# Side-chain requirements at a nanobody interface with a DUF2281 protein

A largely helical site on a bacterial DUF2281 domain-containing protein poses a problem of mixed chemistry. Leucines and isoleucines lie among glutamates, arginines and lysine, so a binder must cover nonpolar surface while leaving the neighbouring charges either solvated or paired. Here, variants of a nanobody (VHH) are ranked against this site in successive rounds, each making one replacement in the running best. Structures are computed, and effects on binding are scored by a model rather than measured.

Target sequence: MTNFHHGKITLEVPDELSEQLLRIGDRLPDLLALSLQQPLLPTKIYHDILDFLTSKPTPEQIIAFRPTAQMQERLNTLLIKSETGELTGTEKQELDEYERIEHLIIMLKAGSLPYLER

Starting nanobody: QVQLQESGGGLVQPGGSLRLSCAASGFAFHLYPMSWVRQAPGEGREWVSRISPSGARTYYADSVKGRFTIARDNVKNTLYLLMDSLKSDDTAVYYCARDGYFTLEIEEYQYWGQGTQVTVSS

Numbering is sequential along each chain and follows no antibody convention. In the starting model, CDR1 lies near target Leu79 and Glu83, CDR2 follows the helix from target Glu99 to Met107, and CDR3 reaches from that helix to the loop bearing target Arg66 and Pro67.

## Aromatic residues of CDR3 and CDR2

Round 1 makes the CDR3 replacement F102D, which ranks lower than the starting design. Binder Phe102 sits among target Pro67, Met71, Leu75, Tyr98, Ile101, Glu102 and Ile105, with its backbone hydrogen-bonded to target Glu102 and Lys109. The aspartate variant cannot be placed reliably, so its contacts are unknown. A short carboxylate is presumably ill suited to a mostly nonpolar pocket bordered by another acid.

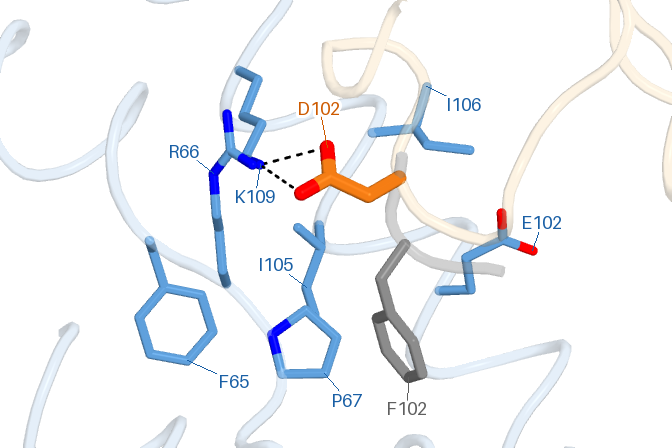
F102D near target Arg66, Pro67, Glu102 and Ile105, with the old side chain in gray, the new one in orange and target residues in blue. Here and below, any dashes link polar atoms that lie close in one sampled model; a bond that most other predictions lack is treated as absent in the text.

In round 2, Y59W in CDR2 is inferior by the score. Binder Tyr59 rests against target His103, Ile106 and Met107 and forms a hydrogen bond to the histidine. The model gives no dependable arrangement for the variant. Tryptophan remains aromatic, but it is bulkier and lacks the phenolic hydroxyl, and either difference could disturb the fit.

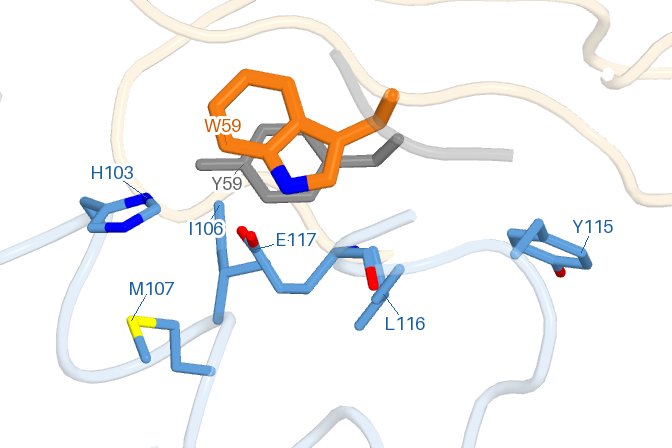
Y59W with target His103, Ile106, Met107 and Tyr115.

Round 3 introduces F102N, and the variant ranks lower. Its binding geometry is also uncertain. Asparagine resembles aspartate in size but is neutral, so charge alone is unlikely to explain round 1. Loss of the large nonpolar ring is the more plausible common cause. The starting design remains the running best.

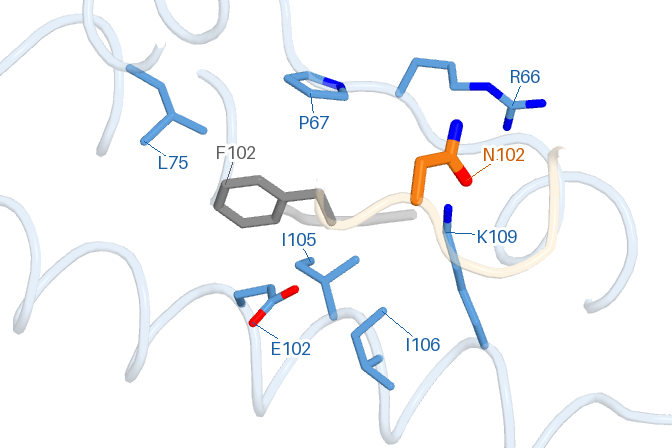
F102N laid onto the earlier design's pose, near target Pro67, Leu75, Glu102 and Ile105.

## CDR2 beside target Glu99

With R57W in round 4, the design ranks far higher and becomes the running best. Binder Arg57 forms a salt bridge with target Glu99 and leans on target His103. Tryptophan gives up the ion pair but lies against target Glu99, Arg100 and His103, adding a hydrogen bond to the histidine. Charged side chains have nonpolar stems, and covering these with a rigid indole may be worth more than a salt bridge made by a flexible arginine.

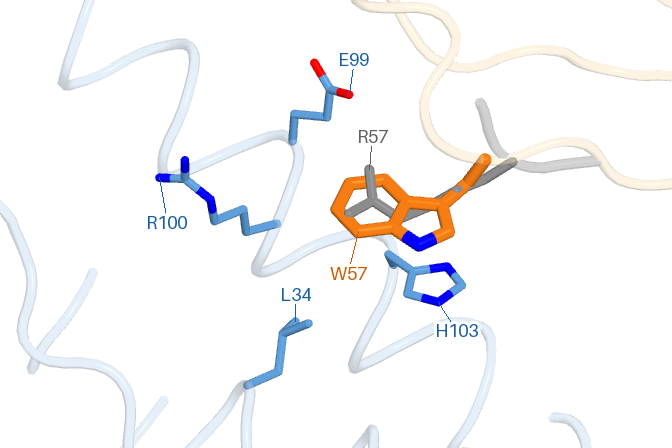
R57W with target Glu99, Arg100 and His103.

Round 5 alters the adjacent position with A56L, leaving the ranking essentially unchanged. Alanine and leucine both only graze target Glu99, so the added carbons apparently find little to cover. The binder keeps Ala56.

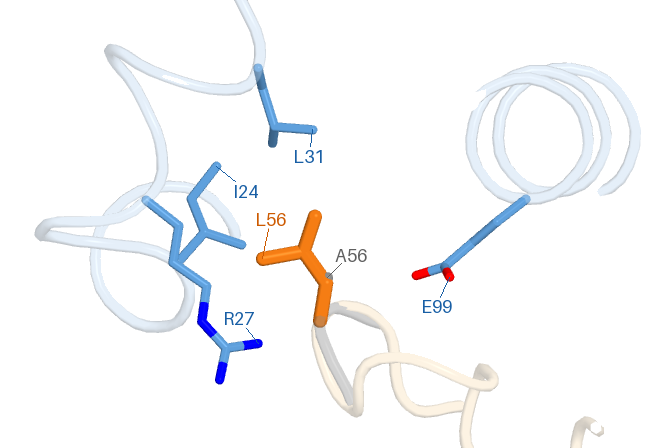
A56L, with the old binder laid onto the new pose, near target Ile24, Arg27, Leu31 and Glu99.

## CDR3 and CDR2 along the shared helix

Round 6 places G100V in CDR3, a replacement that is superior by the score and is carried forward. Binder Gly100 makes only glancing contact with target Glu102, and valine just brushes target Arg66 and Glu102. The nanobody as a whole shifts, however. In CDR1, Ala28 gains contact with target Glu83, while Leu31 leaves target Leu95 and settles against target Leu79 and Ser82. Binder Tyr101 loses contact with target Tyr98. The benefit may therefore be indirect, with the branched valine restricting a backbone that glycine leaves flexible.

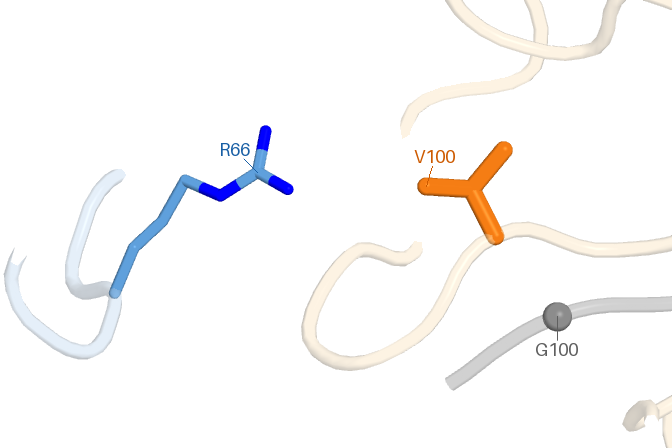
G100V beside target Arg66.

F102H, in round 7, ranks far lower than the running best. Histidine preserves the backbone hydrogen bonds to target Glu102 and Lys109, still touches target Pro67, Glu102 and Ile105, and adds a hydrogen bond to that glutamate. It loses the phenylalanine's contacts with target Gln72, Leu75 and Tyr98. Together with the aspartate and asparagine variants, this suggests that the pocket rewards nonpolar bulk, for which an extra polar bond is a poor substitute.

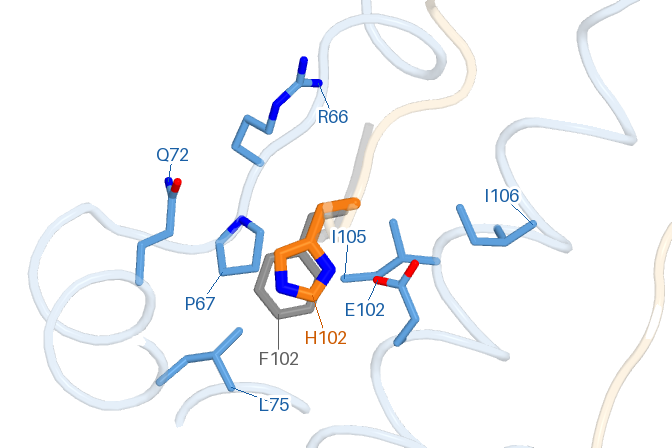
F102H among target Pro67, Gln72, Leu75, Glu102 and Ile105.

Round 8 applies the reversion W57R, which is inferior by the score. The restored arginine touches and hydrogen-bonds to target His103, but it lacks the indole's contacts with target Glu99 and Arg100, and the original salt bridge does not return. Since both side chains bond to the histidine here, broader coverage is the likelier source of tryptophan's advantage. Binder Trp57 stays.

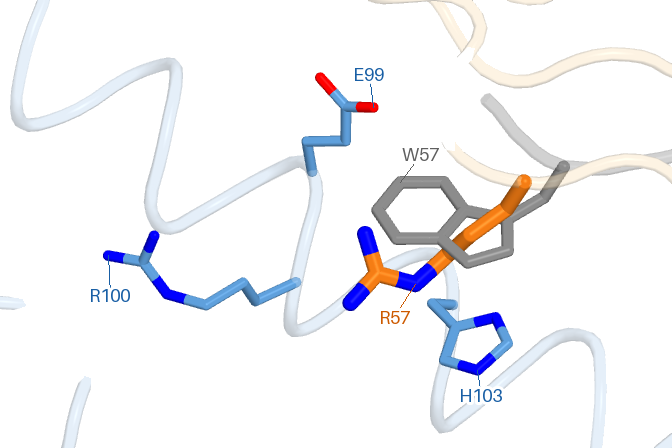
W57R with target Glu99, Arg100 and His103.

## The flanks of CDR3

In round 9, E105N ranks about level with the running best and is not retained. Binder Glu105 forms salt bridges with target Arg66 and Lys109 in the starting model, but by this stage it only skims target Ile63. Asparagine makes no persistent contact, and there appears to be little for it to lose.

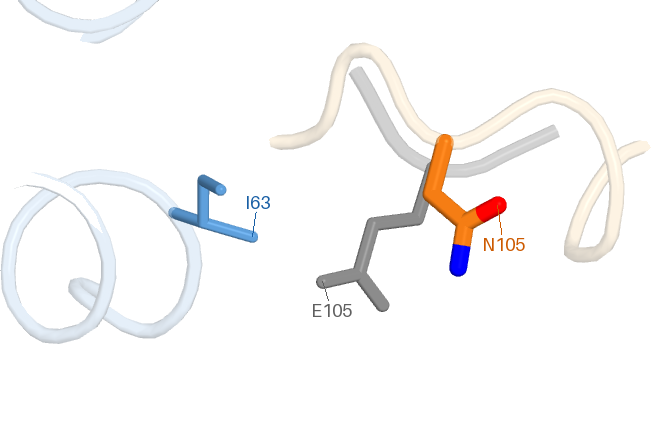
E105N near target Ile63.

Round 10 tests Y101F, with no appreciable change in rank. Phenylalanine meets target Leu75, Leu79 and Glu102 just as tyrosine does, which implies that the hydroxyl contributes little. The running best keeps Tyr101.

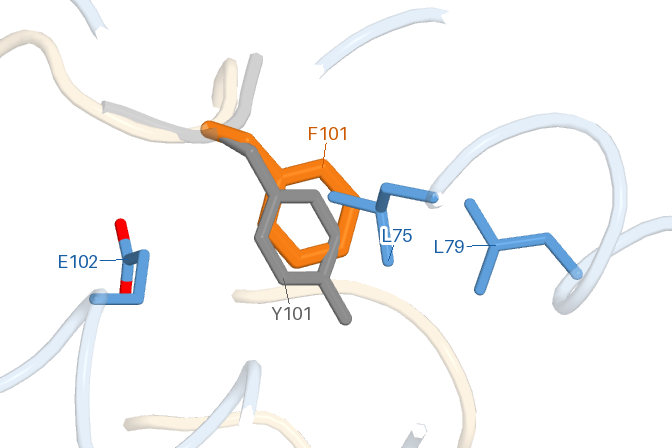
Y101F with target Leu75, Leu79 and Glu102.

At the same position, Y101N in round 11 is far inferior by the score. Asparagine still reaches target Glu102 but no longer meets target Leu75 or Leu79. The losses extend further: binder Trp57 gives up its contact with target Arg100 and its hydrogen bond to target His103, and binder Phe102 parts from target Gln72. Read alongside round 10, this points to the ring as the useful feature, covering the leucines and perhaps steadying the rest of the interface.

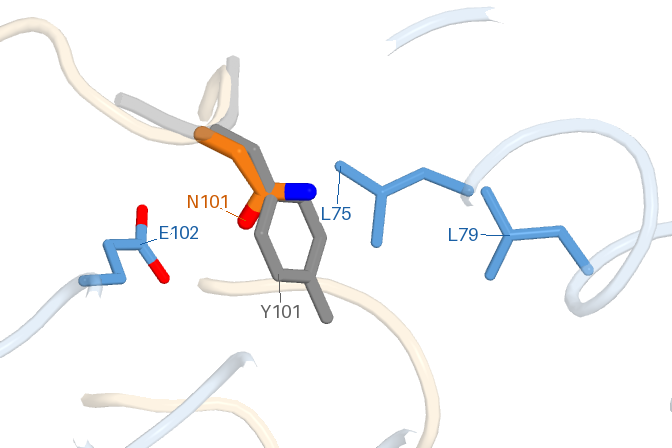
Y101N with target Leu75, Leu79 and Glu102.

Round 12 makes the replacement D99G, which ranks higher and enters the running best. Neither aspartate nor glycine at this binder position keeps a lasting contact with the target, so the contacts do not explain the gain. Removing a negative charge near a glutamate-rich surface might help, as might greater backbone freedom beside binder Val100, but both ideas are conjecture.

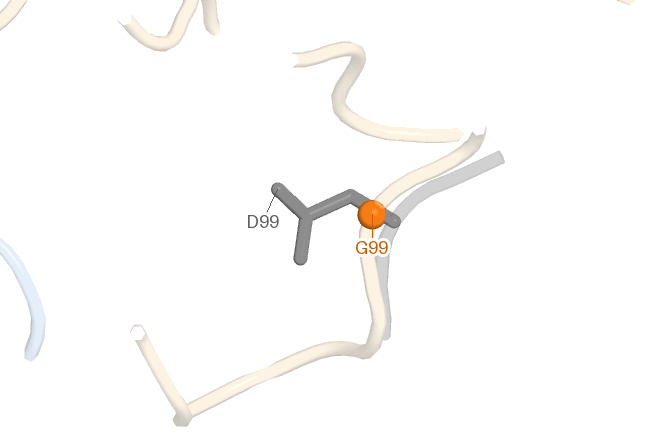
D99G, with no target residue close enough to be drawn.

The L104Y variant of round 13 ranks far lower. Binder Leu104 fits against target Ile106, Lys109 and Ala110. Tyrosine keeps the first two of these, loses Ala110, and reaches target Ile105 and Tyr115, with a backbone hydrogen bond to the latter. The nanobody also changes position. Its framework residue Trp47 moves from target Leu113 to Tyr115, and its Tyr101 gains contact with target Tyr98 and Glu99. Meanwhile, binder Arg50 separates from target Ile106, and binder Phe102 from target Gln72. The longer, rigid side chain seems to be accommodated only at the expense of the overall fit, and leucine is retained.

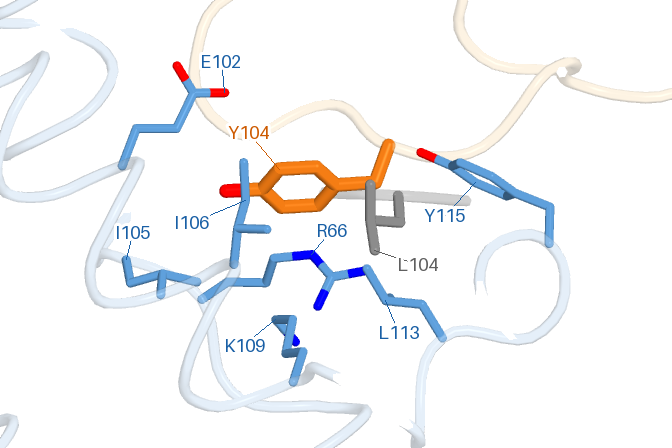
L104Y among target Ile105, Ile106, Lys109, Leu113 and Tyr115.

## CDR1 and CDR2 at the target's glutamates

Round 14 brings Y32Q to CDR1, and the score scarcely distinguishes it from the running best. Binder Tyr32 lies against target Leu79 and hydrogen-bonds to target Glu83. Glutamine sustains neither interaction, and binder Leu31 also loses touch with that glutamate. These contacts appear to carry little weight, possibly because water readily replaces them. The replacement is not adopted.

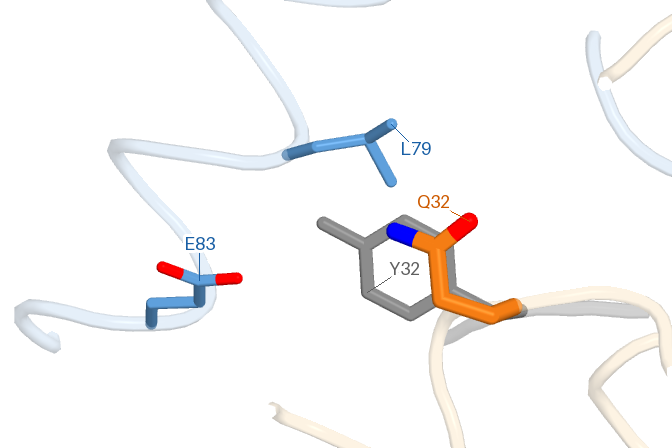
Y32Q near target Leu79 and Glu83.

Round 15 repeats W57R, now in the binder carrying Gly99, and the result is far inferior by the score. Arginine contacts only target His103, without a hydrogen bond, and binder Ser52 loses its hydrogen bond to target Glu99. Binder Glu105 regains salt bridges with target Arg66 and Lys109, but these evidently do not compensate. Tryptophan thus outranks arginine in three sequence backgrounds and remains in place.

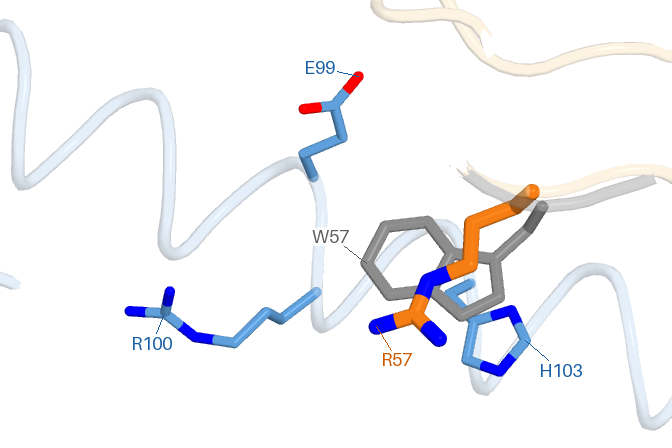
W57R beside target Glu99, Arg100 and His103.

In round 16, the CDR2 charge reversal R50E ranks about the same as the running best. Binder Arg50 forms a salt bridge with target Glu102 and touches target Ile106, whereas glutamate puts a like charge near that same acid. Elsewhere, binder Thr103 gains contact with target Arg66. A penalty would be expected, and the contacts do not clearly account for its absence. Arg50 is kept, although its salt bridge appears dispensable.

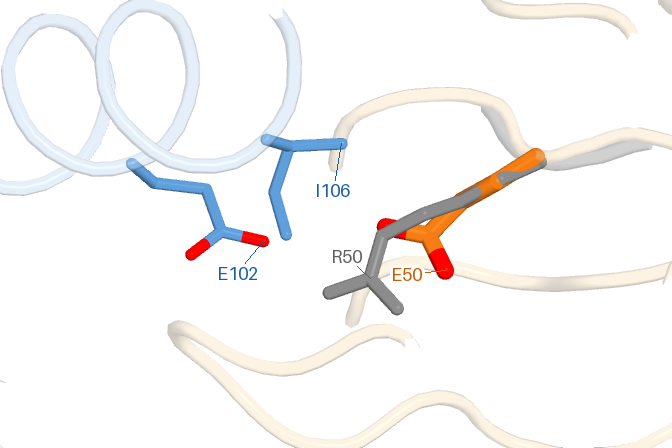
R50E with target Glu102 and Ile106.

## The interface as a whole

The best design overall carries R57W/D99G/G100V. It ranks far higher than the starting nanobody, and its interface is predicted with confidence.

Final nanobody: QVQLQESGGGLVQPGGSLRLSCAASGFAFHLYPMSWVRQAPGEGREWVSRISPSGAWTYYADSVKGRFTIARDNVKNTLYLLMDSLKSDDTAVYYCARGVYFTLEIEEYQYWGQGTQVTVSS

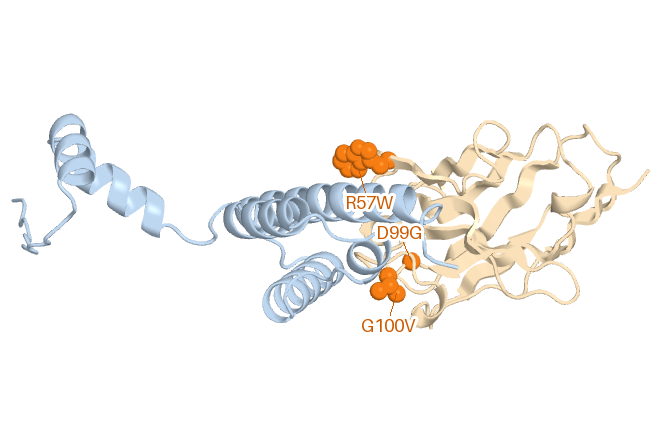
The final complex, with the target in pale blue, the binder in pale orange and the side chains changed by R57W/D99G/G100V as orange spheres.

The predictions favor a binder that covers this site with closely fitted aromatic and aliphatic side chains. In CDR3, that means phenylalanine at position 102 for the pocket around target Pro67, Leu75, Tyr98 and Ile105, tyrosine or phenylalanine at 101 over target Leu75 and Leu79, and leucine at 104 against target Ile106 and Ala110. In CDR2, it means tryptophan at 57 across target Glu99, Arg100 and His103, with tyrosine at 59 beside it. Glycine at binder position 99 and valine at 100 are also preferred, perhaps for their effect on loop shape.

For predicted binding, the changes to avoid are smaller polar residues at binder positions 101 and 102, bulkier rings at 59 and 104, and arginine at 57. Binder positions 32, 50, 56 and 105 each tolerate the one replacement tried. Despite the many charges on this target, the predictions favor well-matched nonpolar contact over any individual salt bridge examined.